# Fitting a Helical Minibinder to a Charged Protein Surface

The target is a DUF304 domain-containing protein from *Amycolatopsis thermoflava*. The site is a chemical patchwork. Its strands expose greasy Phe27 and Val29 among positively charged arginines (Arg17, Arg28, Arg30, Arg31), with Glu33 nearby. Asp37 adds another negative charge, and a short helix from Pro60 to Ser65 forms a tight, mostly small-featured wall. A binder has to cover the greasy spots, answer the charges and fit closely against that wall.

The binder is an 83-residue minibinder of three helices, and helix 2 supplies most of its contacts. All structures and outcomes here are computed, not measured: the effect of each swap is inferred from how a structure prediction model rates the interface.

Target sequence: MPRWSLTLGHYTVTSRRIIVERRVNGFRVRRSELLTDLTTPKLLEDGSIAFGDPRDQENPGHRASGLLVPPLVLHKVPDAEHVLDLIRQAQRDARG

Starting binder, the first parent sequence: NLRKLYNEMKKVFKSIMKKVKGRKLSKSKKELLMALSELFYDATKLYYEFVEKGIKDFSEEEIESLIAEIIDIFRKKEKILLA

The predicted pose of the binder on its target:
Amino acid sequence: MPRWSLTLGHYTVTSRRIIVERRVNGFRVRRSELLTDLTTPKLLEDGSIAFGDPRDQENPGHRASGLLVPPLVLHKVPDAEHVLDLIRQAQRDARG
Amino acid sequence: NLRKLYNEMKKVFKSIMKKVKGRKLSKSKKELLMALSELFYDATKLYYEFVEKGIKDFSEEEIESLIAEIIDIFRKKEKILLA
């Protein structure tokens, strides 16, 4: 169980993970990334928070699945500067 | 049996990918295939976190239930992709 979580519409930031959900063709699709598997996020001009490419060597899902997944982007983040700071602090804490 | 479920999911997914290889898919079918690929990616990642890294954020039973659900989705949506 994570120590804390914050849900912001289609995504959830926890002390351990970022989880994104969307619906496609009547079923839910989820992408769960460990904070320690993600690169340092950047705030884009449109208020999105973008992570770089997943680190292949440290992400067994990418390696074992053989799939190249797009970089994780959080769209339309309310209070994006605060959320970015929260994510960066959570990443530092998870790397400990 | 987590390992058996994971292996079945992988087999079903790879069978789908083989069957659609070289086909011209409509935009909606391409979006569906991408969604199925994301399901496979997520479940594969959670499986390996559990078995290789010992990460217990999700219980064995939760991961088994997720994989079983995904197998059902794969089998149902394969028919739509190949129609």

## Trial 1: glutamate 49 to arginine, lysine 53 to leucine, lysine 77 to serine

On helix 2 of the parent sequence, Glu49 forms a salt bridge with target Arg17 and packs on Leu34, though it sits near the like-charged Asp37. Lys53 pairs with Asp37. On helix 3, Lys77 packs on Phe27 and hydrogen-bonds to the backbone of Asn25.

Together, the swaps are expected to hurt binding badly, and the parent sequence stays. The model no longer places the binder with confidence, so no new contacts can be read. One likely factor is charge: Arg49 would face Arg17 with a matching positive charge, and Leu53 cannot pair with Asp37.

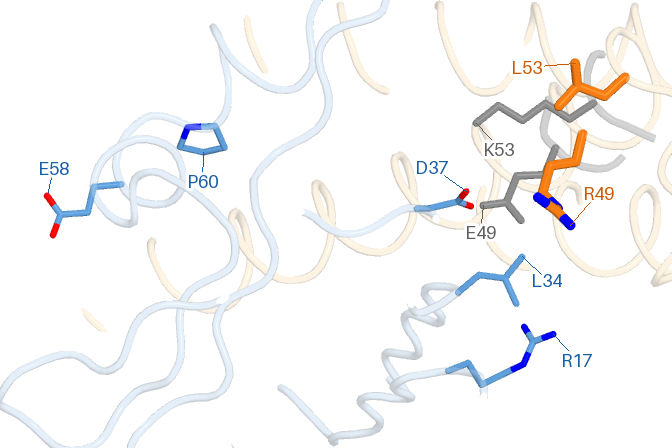
Glutamate 49 to arginine and lysine 53 to leucine, near target Arg17, Leu34 and Asp37; old side chains are gray, new ones orange and target residues blue. Throughout, dashed lines are the polar contacts of just the one model drawn; some don't hold up in repeat predictions, and the text doesn't count them.

## Trial 2: leucine 46 to valine, glutamate 49 to tyrosine, lysine 53 to asparagine

All three positions are on helix 2. Leu46 only grazes target Arg17, Arg30 and Ser32, while Glu49 and Lys53 hold the salt bridges to Arg17 and Asp37.

This variant ranks far lower, so the parent sequence is kept. Again the predicted placement is too uncertain to yield contacts. Neither Tyr49 nor Asn53 carries a charge, so the loss of both pairings may contribute, but the trio cannot be separated.

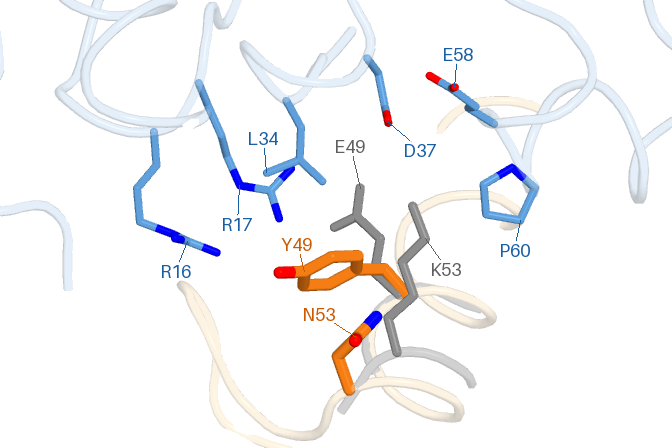
Glutamate 49 to tyrosine and lysine 53 to asparagine, laid onto the earlier design's pose, near target Arg17, Leu34 and Asp37.

## Trial 3: threonine 44 to serine

Thr44, on helix 2, packs against target Ala64 and Ser65 on the short helix.

The swap is computed to be favorable, and Ser44 joins the parent sequence. It keeps both contacts. Elsewhere, binder Tyr6 gains a hydrogen bond to the backbone of Ala64, while Tyr41 loses its packing on His62. Probably the smaller side chain suits this close contact better.

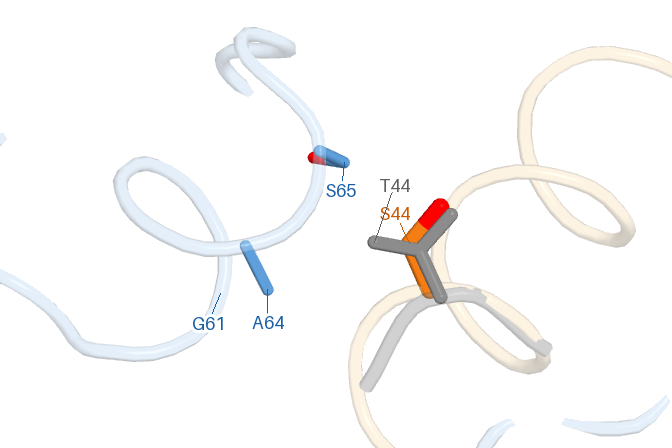
Threonine 44 to serine, beside target Gly61, Ala64 and Ser65.

## Trial 4: lysine 18 to arginine, aspartate 42 to asparagine

Lys18, on helix 1, has no steady contact with the target. Asp42, on helix 2, forms a salt bridge with target Arg30 and hydrogen-bonds to the backbone of Ser32.

The pair is predicted to diminish binding, so neither swap is carried forward. Asn42 hydrogen-bonds to the backbone of Arg30 and Ser32 and packs on Arg31, but the salt bridge is gone. Arg18 still touches nothing steadily. These contacts include both gains and losses, and they don't settle the cause.

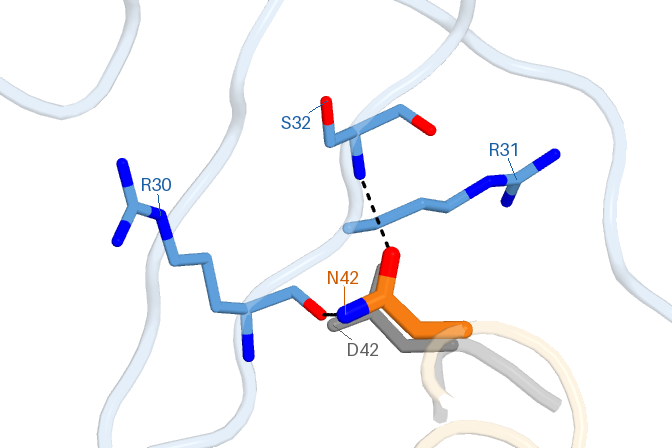
Aspartate 42 to asparagine, near target Arg30, Arg31 and Ser32.

## Trial 5: leucine 36 to glutamine, leucine 39 to alanine, serine 44 to isoleucine

On helix 2, Leu36 brushes target Phe27, Leu39 packs on Phe27 and Val29, and Ser44 packs on Ala64 and Ser65.

The trio ranks far lower, and the parent sequence is unchanged. None of the three new side chains keeps a steady contact, and Tyr41 also loses its hydrogen bond to Glu33. Ala39 is probably too short to cover the greasy strand and Ile44 too bulky for its spot, though the trial cannot apportion the damage.

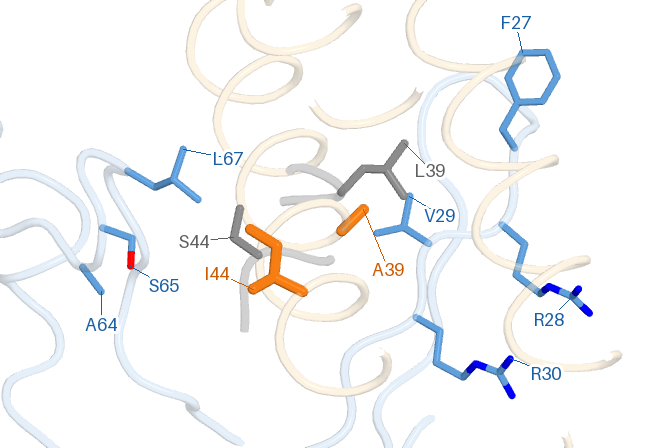
Leucine 39 to alanine and serine 44 to isoleucine, near target Phe27, Val29, Ala64 and Ser65.

## Trial 6: tyrosine 41 to phenylalanine, glutamate 49 to glutamine

Tyr41, on helix 2, hydrogen-bonds to target Glu33 and packs on Glu33, Gly61 and Val69. Glu49 holds the salt bridge to Arg17.

This pair is expected to hurt, and the parent sequence stays. Phe41 turns to Ala64, Ser65 and Leu67, while Gln49 keeps only a hydrogen bond to Arg17 and its packing on Leu34. Phenylalanine has no hydroxyl and glutamine no charge, so either loss could matter.

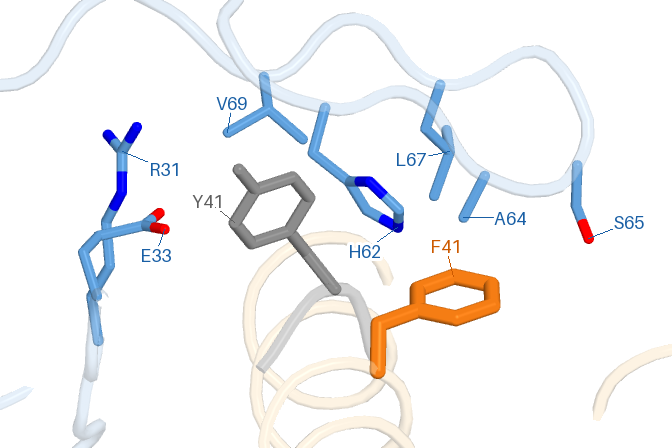
Tyrosine 41 to phenylalanine, near target Glu33, Ala64, Ser65, Leu67 and Val69.

## Trial 7: glutamate 38 to methionine, aspartate 42 to asparagine

Glu38, on helix 2, forms a salt bridge with target Arg22 and packs on Val29. Asp42 again starts out paired with Arg30.

The combination is predicted to boost binding, and both swaps enter the parent sequence. Met38 packs on Val29, Arg31 and Val69, while Asn42 hydrogen-bonds to the backbone of Arg30 and Ser32. A likely reason is that methionine's long, greasy side chain covers more of this surface, but the pair shares the credit.

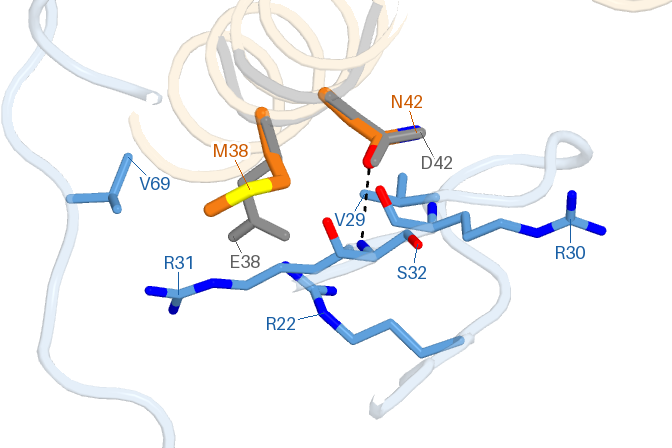
Glutamate 38 to methionine and aspartate 42 to asparagine, near target Val29, Arg30, Arg31, Ser32 and Val69.

## Trial 8: phenylalanine 40 to histidine, tyrosine 41 to lysine, phenylalanine 58 to tyrosine

Phe40, on helix 2, packs on target Ser65 and Leu67. Its neighbor Tyr41 bonds to Glu33, and Phe58, in the loop after helix 2, packs on Arg17.

Binding is predicted to fall sharply, so the parent sequence stays. His40 loses steady contact. Lys41 keeps Val69 but sits near like-charged Arg31, a probable source of repulsion. Tyr58 keeps Arg17 and gains a hydrogen bond to Ser32, which evidently does not make up for the rest.

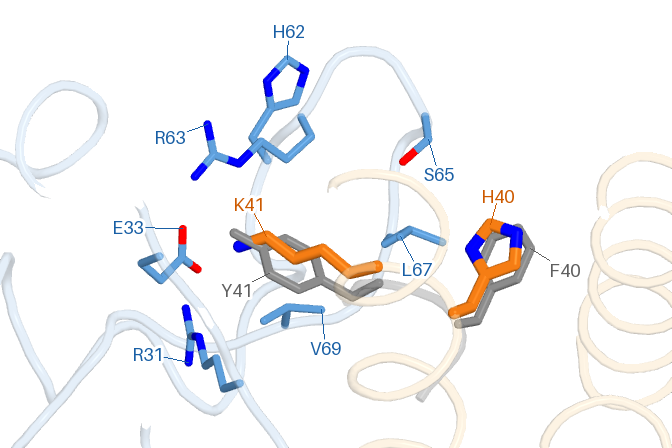
Tyrosine 41 to lysine and phenylalanine 40 to histidine, near target Arg31, Glu33, Ser65, Leu67 and Val69.

## Trial 9: leucine 32 to isoleucine, lysine 45 to arginine

Leu32, near the start of helix 2, packs on target Phe27. Lys45, farther along, forms salt bridges with Glu33 and Asp37 despite lying near Arg17.

The two swaps rank lower together, and neither is kept. Arg45 preserves those salt bridges and adds a hydrogen bond to the backbone of Ser32. Ile32 packs on Asn25 instead of Phe27, so lost greasy contact is a possible reason.

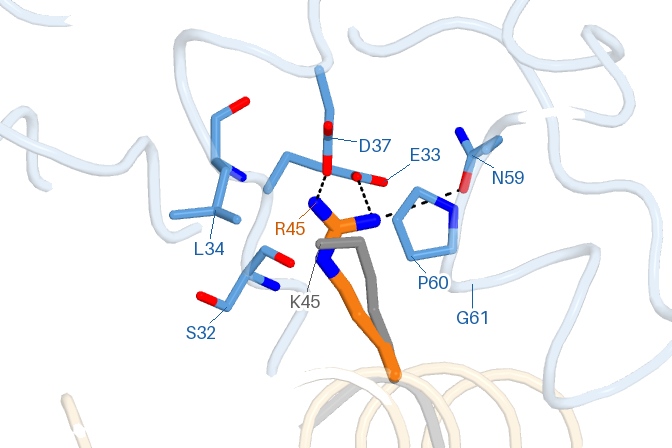
Lysine 45 to arginine, near target Ser32, Glu33, Asp37 and Gly61.

## Trial 10: glutamate 49 to glutamine

Here the Glu49 swap stands alone. The residue pairs with target Arg17, packs on Leu34 and lies near Asp37.

It is computed to be unfavorable, and Glu49 remains. Gln49 still packs on Leu34 and hydrogen-bonds to Arg17, but without a charge. The weaker attraction to arginine probably outweighs any relief from Asp37. Tyr6, Tyr41 and Ser44 also lose contacts.

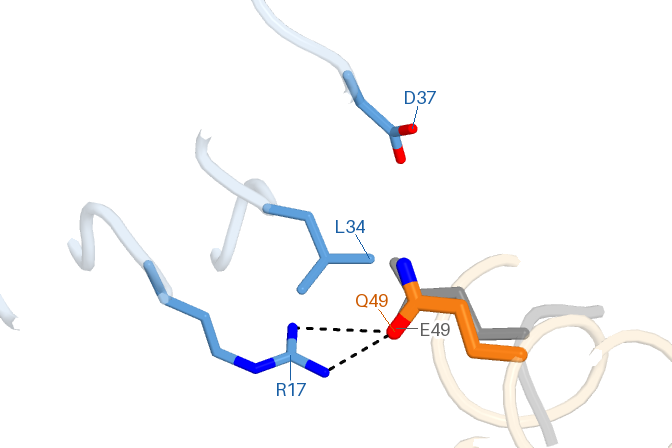
Glutamate 49 to glutamine, near target Arg17, Leu34 and Asp37.

## Trial 11: methionine 38 to glutamate, serine 44 to threonine

Both swaps restore earlier residues. In the parent sequence, Met38 packs on target Val29, Arg31 and Val69, and Ser44 on Ala64 and Ser65.

The reversal is expected to hurt, so Met38 and Ser44 stay. Glu38 regains its salt bridge with Arg22 but keeps only Val29 as a packing partner, and Thr44 keeps only Ala64. Reduced packing is a reasonable explanation, shared between the two positions.

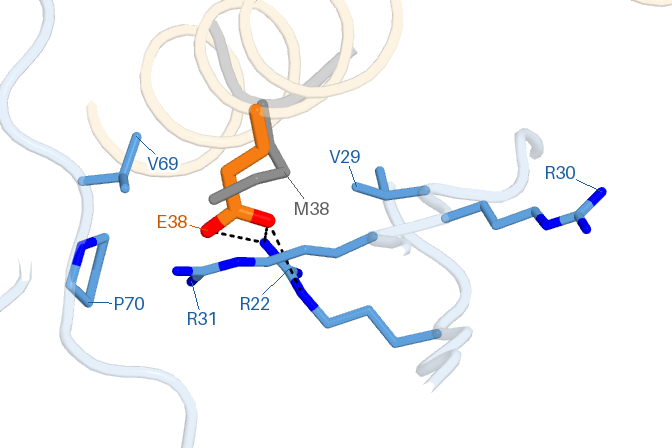
Methionine 38 to glutamate, near target Arg22, Val29, Arg31 and Val69.

## Trial 12: leucine 39 to asparagine, leucine 66 to glutamate, lysine 77 to isoleucine

Leu39, on helix 2, packs on target Phe27 and Val29. On helix 3, Leu66 has no steady contact, while Lys77 packs on Phe27 and hydrogen-bonds to the backbone of Asn25.

The trio ranks higher, and all three swaps join the parent sequence. Asn39 hydrogen-bonds to Arg28 and to the backbone of Arg28 and Arg30. Glu66 forms salt bridges with the same two arginines, and Ile77 packs on Phe27. Added polar and charged partners for the arginines likely help, but no single swap can claim the result.

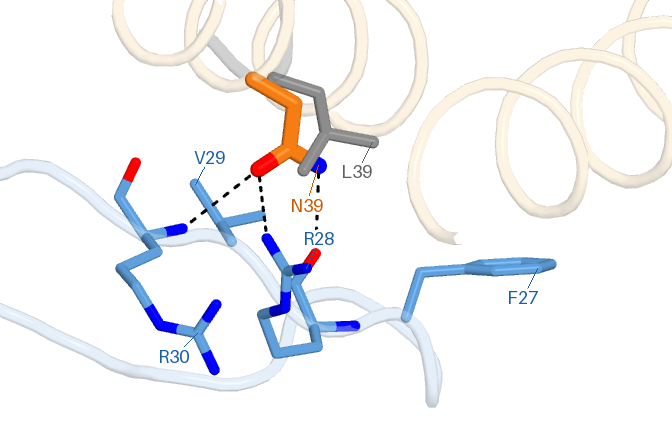
Leucine 39 to asparagine, near target Phe27, Arg28, Val29 and Arg30.

## Trial 13: tyrosine 6 to arginine

Tyr6, on helix 1, hydrogen-bonds to the backbone of target Ala64.

The swap is predicted to make almost no difference, and the parent sequence keeps Tyr6. Arg6 finds no steady partner, which suggests that the tyrosine's lone hydrogen bond counts for little here.

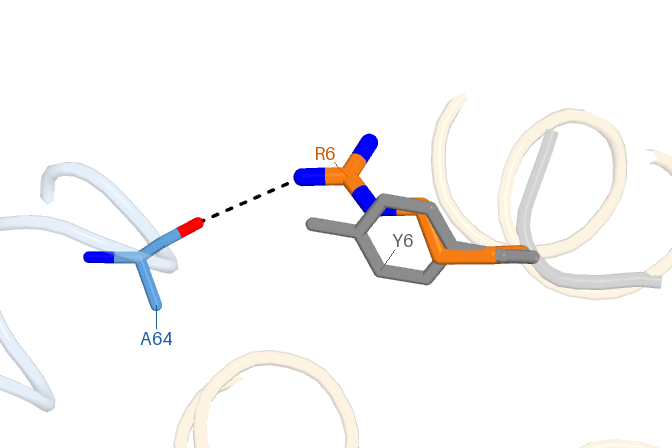
Tyrosine 6 to arginine, near target Ala64.

## Trial 14: tyrosine 6 to glycine, tyrosine 48 to lysine, glutamate 49 to aspartate

Tyr6 makes its single hydrogen bond to Ala64. On helix 2, Tyr48 packs on target Pro60, Arg63 and Ala64, beside Glu49 with its salt bridge to Arg17.

Together the swaps are computed to be unfavorable, and none is retained. Gly6 makes no steady contact, and Lys48 merely skims Ala64 and Ser65. Asp49 keeps the salt bridge and the packing on Leu34. The loss of Tyr48's broad aromatic surface is a plausible cause, though not an isolated one.

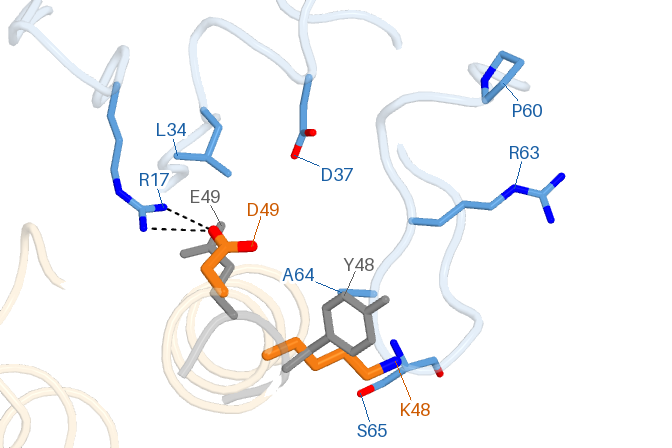
Glutamate 49 to aspartate and tyrosine 48 to lysine, near target Arg17, Leu34, Pro60, Arg63 and Ala64.

## Trial 15: glutamate 31 to asparagine, asparagine 39 to tyrosine, asparagine 42 to aspartate

Glu31, early in helix 2, grazes target Val24 and Asn25. Asn39 and Asn42 both hydrogen-bond to the strand backbone, Asn39 at Arg28 and Arg30, Asn42 at Arg30 and Ser32.

This set ranks lower, leaving the parent sequence as it was. Tyr39 packs on Phe27, Arg28 and Val29 but hydrogen-bonds only to the backbone of Arg28. Asp42 regains the salt bridge with Arg30, and Asn31 still grazes Val24. Tyr39's lost polar contacts may matter, but the mixed changes leave the cause open.

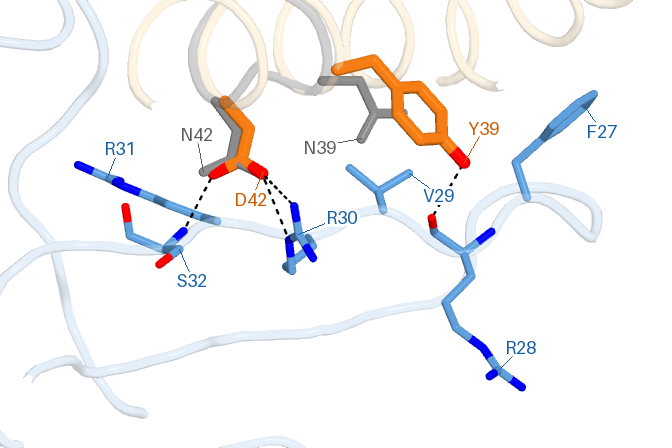
Asparagine 39 to tyrosine and asparagine 42 to aspartate, near target Phe27, Arg28, Val29, Arg30 and Ser32.

## Trial 16: tyrosine 41 to alanine, glutamate 49 to serine

Tyr41 now hydrogen-bonds to target Glu33 and Asn59 and packs on Gly61 and Val69. Glu49 retains its salt bridge with Arg17.

The pair is expected to hurt severely, and both original residues stay. Ala41 only skims the surface around His62, Ser65, Leu67 and Val69, while Ser49 manages a hydrogen bond to Arg17. Alanine offers neither an aromatic ring nor a hydroxyl, a likely part of the loss.

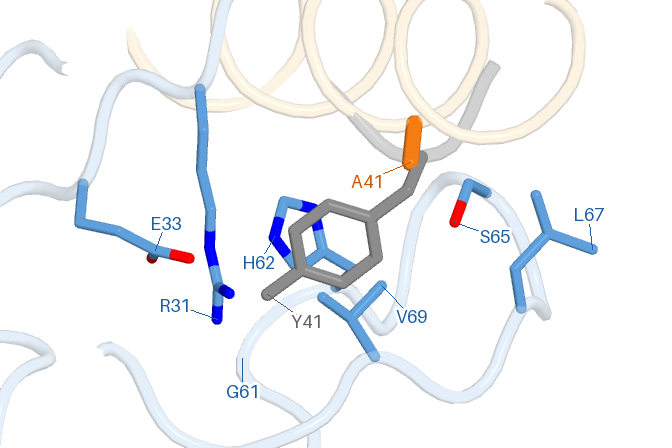
Tyrosine 41 to alanine, near target Glu33, Gly61, His62, Leu67 and Val69.

## Trial 17: glutamate 31 to phenylalanine

Glu31 lightly touches target Val24 and Asn25 from the early part of helix 2.

The swap leaves predicted binding about level, and Glu31 remains. Phe31 grazes Val24 alone. With so little contact either way, the side chain's identity probably matters little.

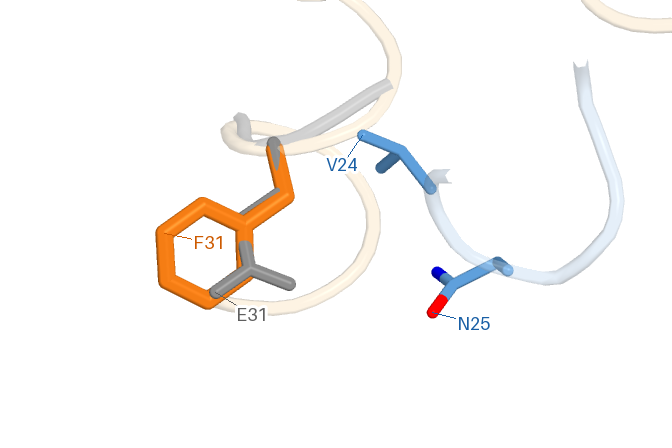
Glutamate 31 to phenylalanine, near target Val24 and Asn25.

## Trial 18: glutamate 49 to lysine, isoleucine 55 to leucine

Glu49 pairs with target Arg17 near Asp37. Ile55, in the loop after helix 2, skirts Arg16, Arg17 and Leu34.

The combination is predicted to diminish binding, and the parent sequence holds. Lys49 switches its salt bridge to Asp37 and still packs on Leu34, as Leu55 now does. Reversing the charge gives up the attraction to Arg17, which may explain the drop.

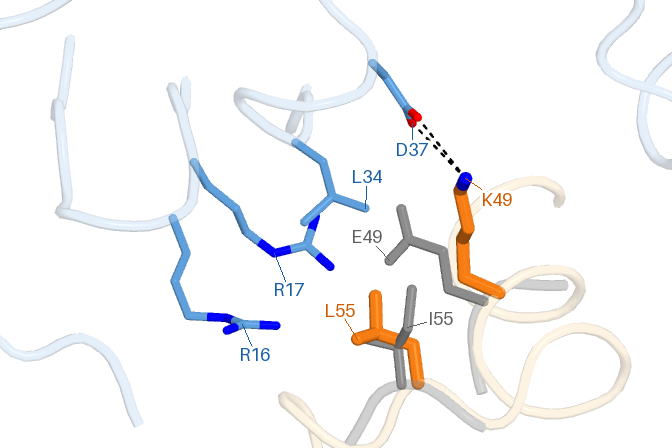
Glutamate 49 to lysine and isoleucine 55 to leucine, near target Arg17, Leu34 and Asp37.

## What this target wants from a binder

The overall best is the parent sequence formed in trial 12. It differs from the start by Met38, Asn39, Asn42, Ser44, Glu66 and Ile77, and is predicted to bind far better.

Final binder: NLRKLYNEMKKVFKSIMKKVKGRKLSKSKKELLMALSMNFYNASKLYYEFVEKGIKDFSEEEIESEIAEIIDIFRKIEKILLA

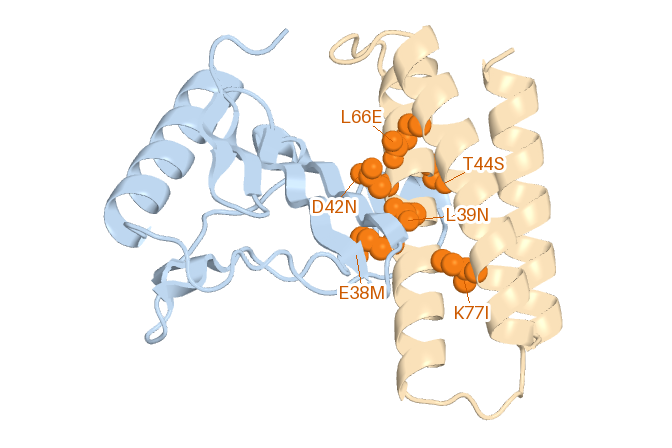
The whole final complex, with the target pale blue, the binder pale orange and the side chains that differ from the start shown as orange spheres.

The predictions favor a helix 2 that matches the target's patchwork residue by residue. Against target Ala64 and Ser65, position 44 wants a small side chain: serine beats threonine when tested alone. Position 49 wants glutamate facing Arg17. Glutamine alone ranks lower, and every other replacement falls within a losing combination.

Position 41 appears to need tyrosine, which combines aromatic packing with hydrogen bonds to Glu33 and Asn59; phenylalanine, lysine and alanine all appear in losing sets. Phe40 and Tyr48 also look worth keeping for their aromatic packing, though neither is tested alone.

Over the strands, the best design uses greasy Met38 near Val29 and Val69, and polar Asn39 along the backbone. Glu66 answers Arg28 and Arg30, while Leu32 and Ile77 cover Phe27. These choices have support only as parts of combinations. Asn42 is less certain still, since it appears in both a losing and a winning pair.

The things to avoid are positive charge facing the arginines, bulk against the short helix, and loss of the Glu49 salt bridge. Positions 6 and 31 seem tolerant, so they offer room for change but little expected gain.